Designing a minibinder for a Flavobacterium DKNYY family protein

The target is a DKNYY family protein from an unclassified Flavobacterium, and the sequence used may represent just one domain.

Target sequence: MKYITILVFLFGLNMFAQDSIVMKQSKSVMFSNWYVFYADSTFKHYFQTDDGQMWFGVGNYEDKGRKRILKFKDPDLNFKWIVKAHYESNFERILTRKKSRFKSKDYYHTSRRKFVYFEPVKKQ

The site combines strand residues, including V22, W34, Y38, K44, Y46, M54 and F56, with loop residues such as F79, K80, W81 and V121. The binder is a helical protein of 67 residues.

Starting binder: SVSEEDIKKVLEEIEEILSALGEYTPEKAESVLNFVIEYAKENGKTAEEAFEELFKSGSLFSYILLN

Backbone model:
């Protein structure tokens, strides 16, 4: 019984542990900008404008103090309705943890401010 | 009105999107399809028009990522 209880507990921990954290750019009315961070240090990035154009990115992240360093890879995608990510000269992005949020440079020029913020969004 | 042929076409698009995002299950595909159909009924649109509007607005991806 102890070993079954331990196995059920371990499976329960895995089932209740979030395997991803969804972060959305705040104040994003005319666009959507999302990061999804996984426990295995991979991430996905989604940016979509209101005309339907979508950029999709994948890669790995590394935490150094309050900084999360994102190293993008070219996604191997063949979507008829998703515009492949445009090649950016900057393959690396840096997010800075500010409490529950990430502070980021405005890579897509979505705001008049120099920095934008990403907030966690609860999954259902 | 929502036609059966339009529903089939939209379901194929949903399945392709979900598979590409690593989010595909039959249950998720049905949930997303129902979201599109309800939007179509509420707004007097075809299923294809509803899908396109939800896709372009970002509401489709919000639904997929959060549900």
């Amino acid at each position: 019984m102890k070993y079954i209880t331990i196995l059920v507990f371990l499976f329960g921990l895995n089932m209740f542990a979030q395997d991803s954290i969804v972060m959305k750019q705040s104040k994003s009315v005319m666009f959507s900008n999302w990061y999804v961070f996984y426990a295995d240090s991979t991430f996905k990035h989604y940016f979509q404008t209101d005309d339907g154009q979508m950029w999709f990115g994948v890669g790995n992240y590394e935490d150094k103090g309050r900084k999360r360093i994102l190293k993008f890879k070219d996604p191997d995608l063949n979507f008829k309705w998703i515009v492949k990510a445009h090649y950016e000269s900057n393959f690396e992005r840096i997010l800075t943890r500010k409490k529950s949020r990430f502070k980021s440079k405005d890579y897509y020029h979505t705001s008049r401010r120099k920095f934008v913020y990403f907030e966690p969004v609860k999954k259902q | 009105s929502v036609s059966e042929e339009d529903i089939k076409k939209v379901l194929e698009e949903i399945e392709e999107i979900l598979s590409a995002l690593g989010e595909y299950t039959p249950e998720k595909a049905e949930s997303v399809l129902n979201f599109v159909i309800e939007y179509a009924k509420e707004n007097g649109k075809t299923a294809e028009e509803a899908f396109e509007e939800l896709f372009k607005s970002g509401s489709l991806f919000s639904y997929i990522l959060l549900n």

All structures and binding outcomes here are computational estimates, and none has been measured. Each round tests a binder mutation against the baseline, the best design so far. At first this is the starting binder, which has no reliably modelled position on the target.

Problem: What does E13H, in the binder's first helix, do to the starting design?

Solution: Predicted affinity is lower. Neither the glutamate nor the histidine version docks convincingly, so there are no dependable contacts to explain the difference. The baseline stays.

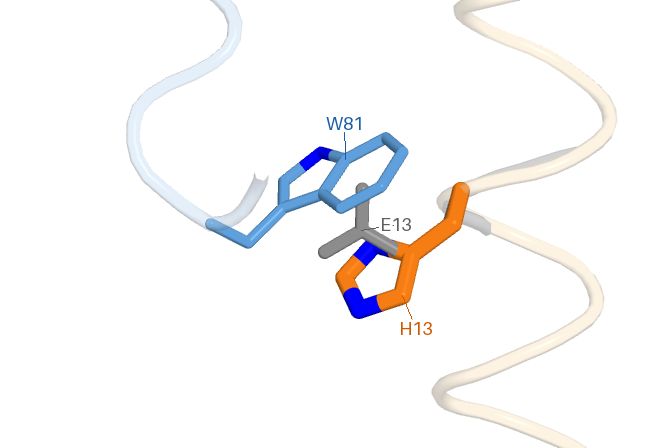
E13H near target W81, with the old binder laid onto the new pose, the old side chain gray, the new one orange and target residues blue. Here and below, any dashes link polar atoms that lie close in one sampled model; a bond that most other predictions lack is treated as absent in the text.

Problem: What happens with F61M, in the fourth helix?

Solution: Predicted affinity is higher, and F61M enters the baseline. The binder now has a credible placement, with M61 resting against target Y46 and M54. A flexible methionine may settle on this hydrophobic surface more easily than a rigid ring.

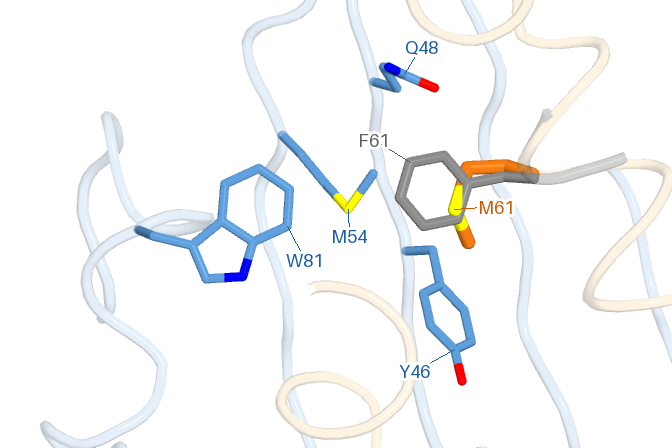
F61M with target Y46, Q48, M54 and W81.

Problem: How does L65I, a turn further along that helix, fare?

Solution: It gives much higher predicted affinity and is kept. Leucine touches target W34 and Y46, while isoleucine holds both and also reaches target V22. Binder E23 gains a hydrogen bond to target Y46. The two side chains are isomers, so the benefit probably comes from shape, with isoleucine branching closer to the backbone.

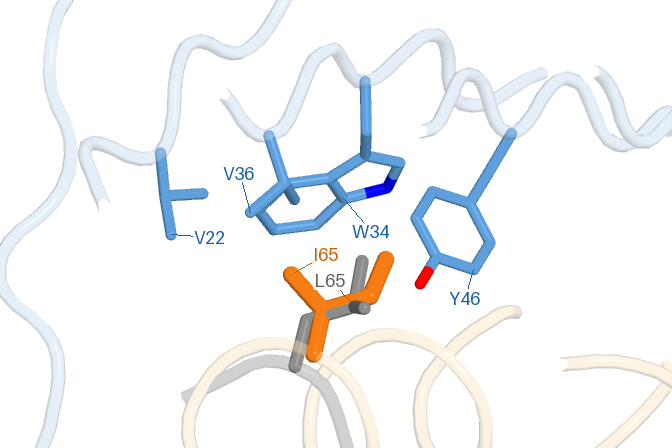
L65I with target V22, W34, V36 and Y46.

Problem: What follows from I65V at the same position?

Solution: Predicted affinity is far lower, so I65 stays. Valine meets the same target residues, V22, W34 and Y46, but neighboring binder L66 loses its hold on target V22. Being a carbon shorter, valine may fill the space less snugly even with the same partners.

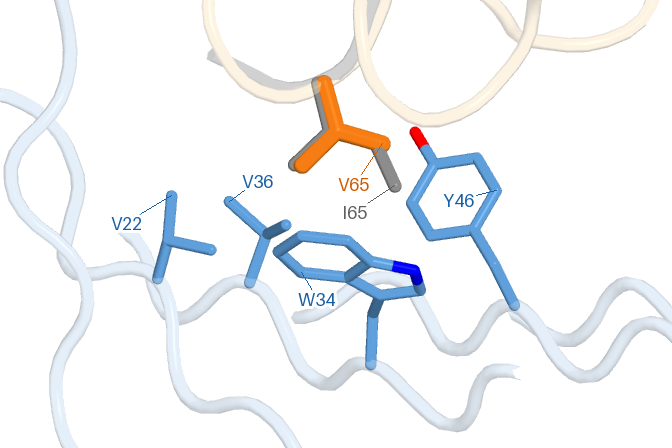
I65V with target V22, W34, V36 and Y46.

Problem: What is the effect of E23I, in the loop after the first helix?

Solution: This variant is much lower in predicted affinity and is dropped. Glutamate forms a salt bridge with target K44 and a hydrogen bond with target Y46. An isoleucine side chain can make neither, which likely explains why the binder no longer docks reliably.

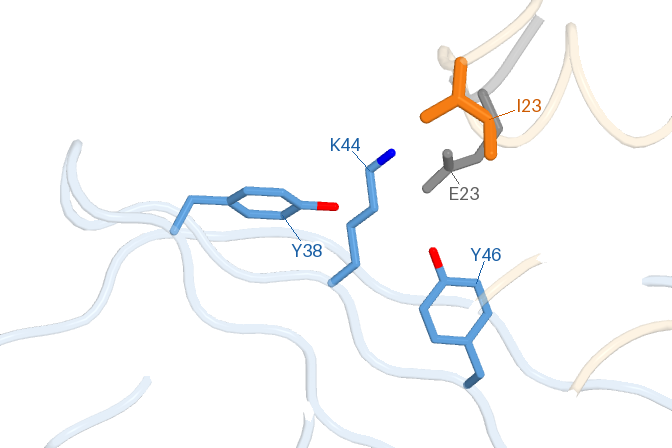
E23I, laid onto the earlier design's pose, with target Y38, K44 and Y46.

Problem: How does the first helix respond to E13G?

Solution: Predicted affinity comes out lower, and E13 remains. Glutamate only grazes target K80, and glycine only grazes target W81, but binder G22 loses its backbone hydrogen bond to target K44. Glycine tends to destabilize helices, so it may unsettle the loop that follows.

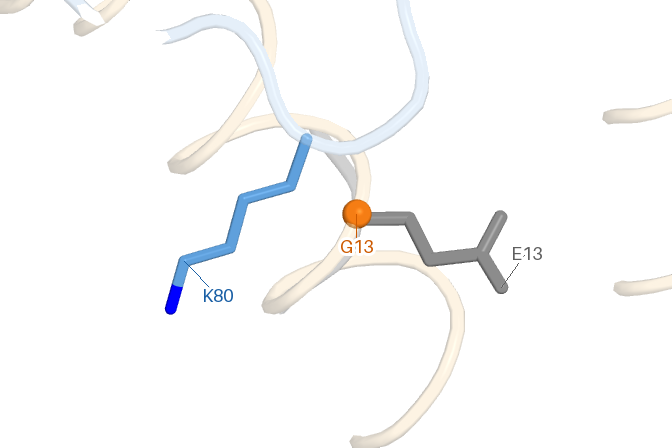
E13G with target K80.

Problem: What comes of G22Q, in the binder's loop?

Solution: Predicted affinity is essentially unchanged, as is the baseline. Glutamine preserves glycine's backbone hydrogen bond to target K44 and adds packing against target F56. There seems to be room for a side chain here, though the added contact brings no clear benefit.

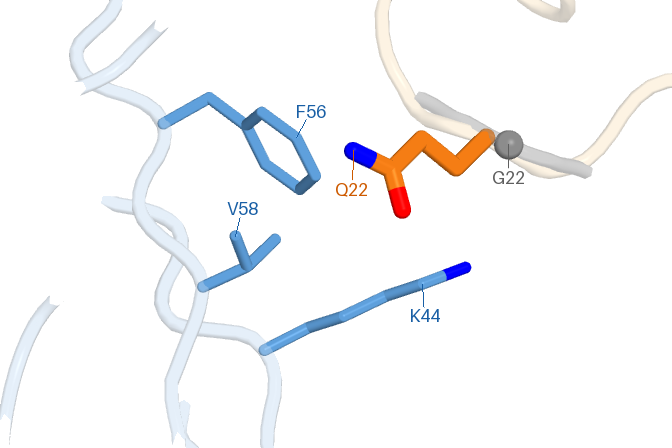
G22Q with target K44, F56 and V58.

Problem: What does M61A do in the fourth helix?

Solution: It leaves predicted affinity far lower, and M61 is retained. Methionine lies against target Y46 and M54, whereas alanine merely brushes target Q48 and M54. Binder F55 also parts from target G52. A lone methyl group is probably too short to cover this patch.

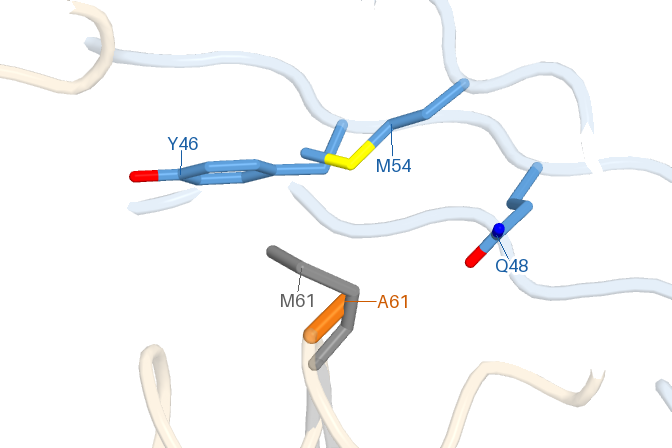
M61A with target Y46, Q48 and M54.

Problem: How does L21Y, at the end of the first helix, turn out?

Solution: Predicted affinity is much lower, so leucine stays. Both residues hydrogen-bond to target K44 through the backbone. Leucine nestles among target Y46, M54 and F56, while tyrosine lies against K44 and F56, giving up Y46 and M54. The larger ring apparently cannot occupy the same hydrophobic space.

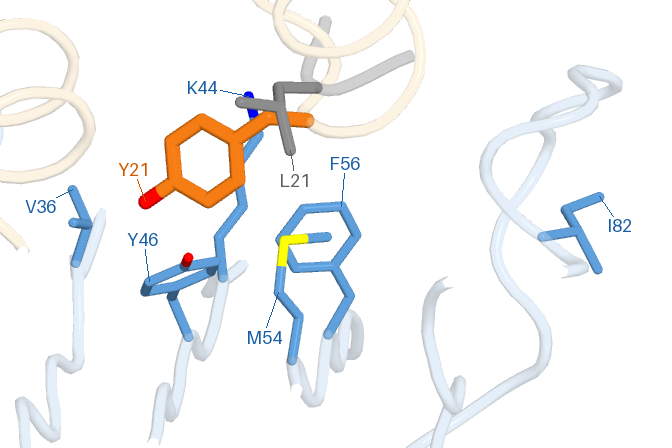
L21Y with target K44, Y46, M54 and F56.

Problem: What about E23N in the loop?

Solution: The result is far lower predicted affinity, and E23 is kept. Glutamate's salt bridge to target K44 and hydrogen bond to target Y46 give way to a hydrogen bond with K44 alone. The binder shifts, and its G22 loses the backbone bond to K44. Taken with E23I, this suggests that the position needs glutamate's charge, its reach, or both.

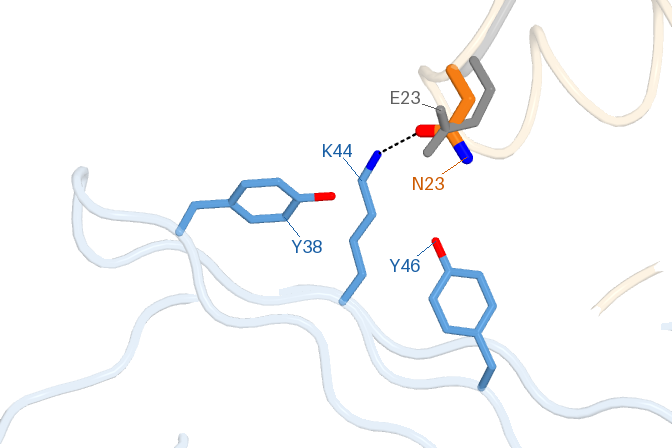
E23N with target Y38, K44 and Y46.

Problem: How does the design fare with L21M in the first helix?

Solution: Predicted affinity is much lower, and the baseline stands. Methionine keeps the backbone bond to target K44 and adds one to target Y46, but it packs only against Y46, losing leucine's contacts with target M54 and F56. Binder M61 gains contact with target Q48, while binder E23 loses its bond to Y46. As with tyrosine, the likely cost is the loss of leucine's compact fit.

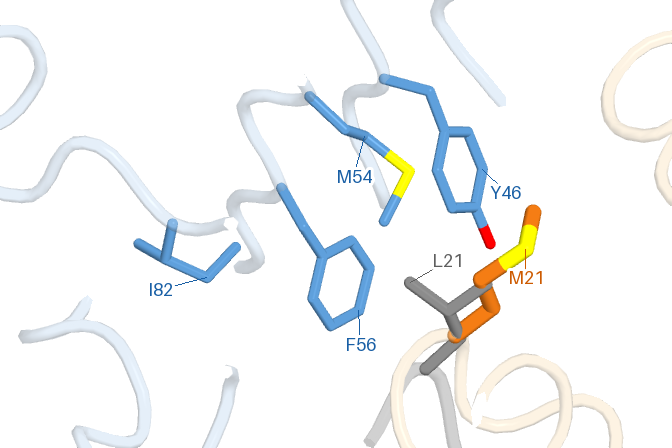
L21M with target Y46, M54, F56 and I82.

Problem: What does I65Y bring to the fourth helix?

Solution: It brings far lower predicted affinity and is set aside. Isoleucine fits among target V22, W34 and Y46, but with tyrosine the complex has no trustworthy arrangement. The ring may be too bulky for that space.

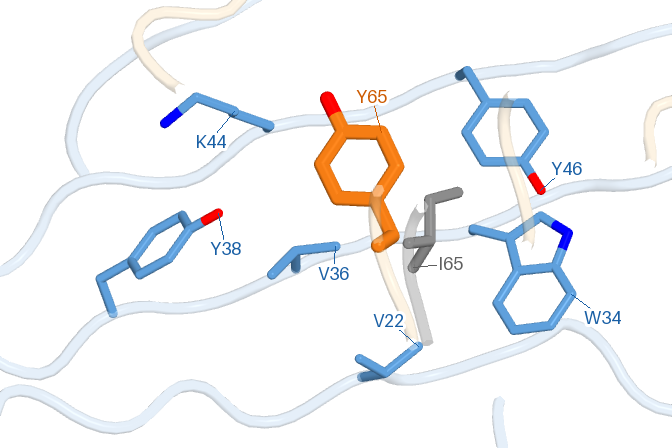
I65Y with target V22, W34, V36 and Y46.

Problem: What happens when M61F restores the starting residue, now alongside binder I65?

Solution: Predicted affinity is lower, so methionine remains. Phenylalanine keeps contact with target M54 but trades target Y46 for Q48, and binder F55 loses target G52. This agrees with the earlier F61M round and suggests that a non-aromatic chain reaches Y46 more readily.

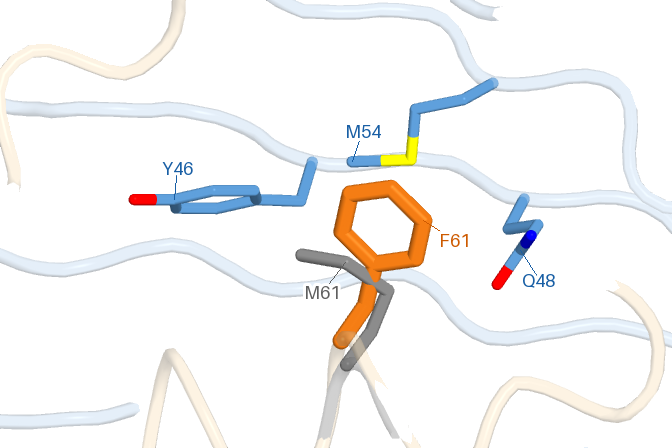
M61F with target Y46, Q48 and M54.

Problem: How does L66H, near the binder's C-terminus, compare?

Solution: Its predicted affinity is much lower, and it is not adopted. Leucine packs against target V22, W34 and V121, and its backbone hydrogen-bonds to that of target Q124. With histidine, the binder's placement becomes uncertain. A polar ring is probably a poor match for these nonpolar neighbors.

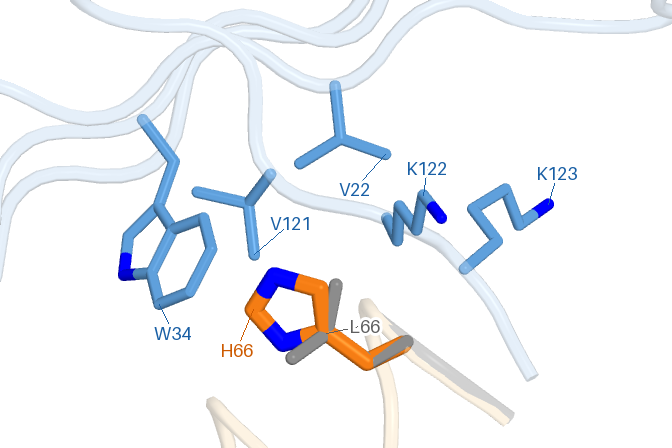
L66H, laid onto the earlier design's pose, with target V22, W34 and V121.

Problem: What is the result of I17L, within the first helix?

Solution: Predicted affinity is higher, and I17L joins the baseline. The side chain's contact moves from target W81 to F79. Binder F51 also meets F79, binder E48 forms a salt bridge with target K80, and binder E23 gains a hydrogen bond to target Y38, although binder F55 leaves target G52. Leucine's shape may seat the helices better against the target's loop.

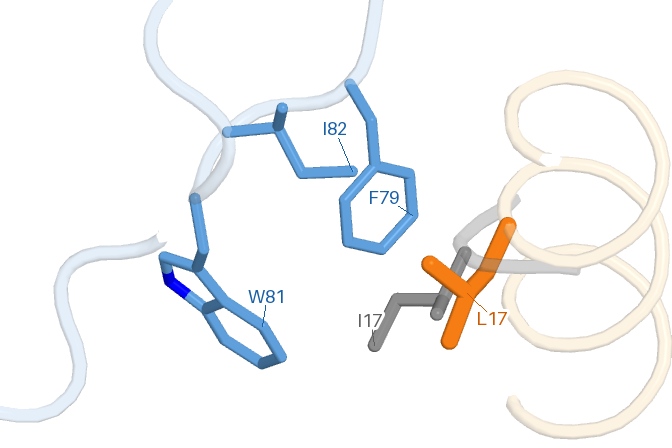
I17L with target F79, W81 and I82.

Problem: How does I65H affect this baseline?

Solution: Predicted affinity is far lower, so I65 is retained. Histidine keeps target W34 and Y46, exchanges target V22 for V36 and hydrogen-bonds to Y46, while binder L66 loses target W34. The new bond apparently cannot make up for disturbed hydrophobic packing.

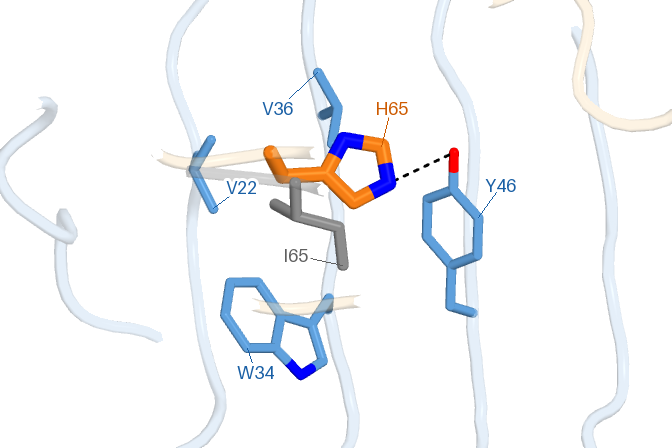
I65H with target V22, W34, V36 and Y46.

Problem: What does M61L do in the fourth helix?

Solution: Predicted affinity stays about level, and the baseline keeps M61. Leucine preserves the packing against target Y46 and M54 and adds target Q48, though binder E23 loses its hydrogen bond to Y46. Unlike alanine and phenylalanine, leucine maintains contact with both of methionine's partners, which may be why it is tolerated.

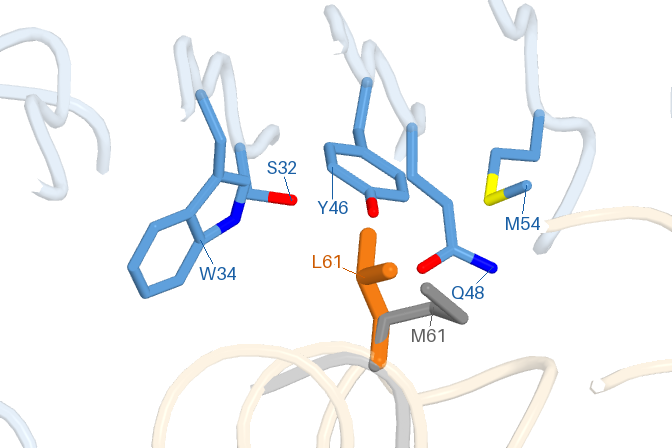
M61L with target Y46, Q48 and M54.

Problem: What follows from E13S in the first helix?

Solution: Predicted affinity hardly changes, and E13 stays. In this baseline glutamate forms a salt bridge with target K80, whereas serine only skims target F79 and K80. Binder E48 loses its salt bridge to K80 too, so these charge pairs seem to add little, perhaps because water competes for them.

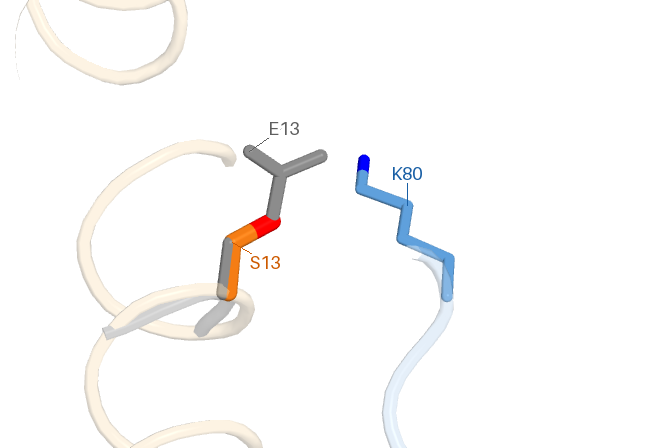
E13S with target K80.

The best design overall is I17L/F61M/L65I, with a confidently modelled interface and far higher predicted affinity than the start.

Final binder: SVSEEDIKKVLEEIEELLSALGEYTPEKAESVLNFVIEYAKENGKTAEEAFEELFKSGSLMSYIILN

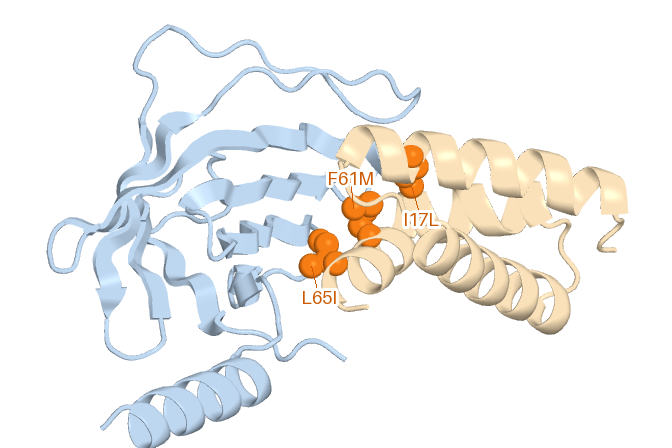
The final complex, with the target pale blue, the binder pale orange and the side chains that differ from the start as orange spheres.

The predictions favor a binder that covers the target's hydrophobic strand surface with closely fitting, non-aromatic side chains. That means leucine at binder position 21 against target Y46 and F56, and methionine or leucine at 61 against target Y46 and M54. It also means isoleucine at 65 among target V22, W34 and Y46, and leucine at 66 against target V22, W34 and V121.

Leucine is preferred to isoleucine at binder position 17, beside target F79. Binder F51 and F55 add packing around target W81, though neither was varied. The key polar residue appears to be binder E23, which pairs with target K44 and hydrogen-bonds to target Y38 and Y46. Binder position 22 tolerates glutamine, and 13 tolerates serine.

The predictions argue against the rings tried at binder positions 21, 61, 65 and 66, shorter side chains at 61 and 65, methionine at 21, uncharged replacements at 23, and glycine or histidine at 13. An extra contact or hydrogen bond seems to matter less than preserving the hydrophobic fit.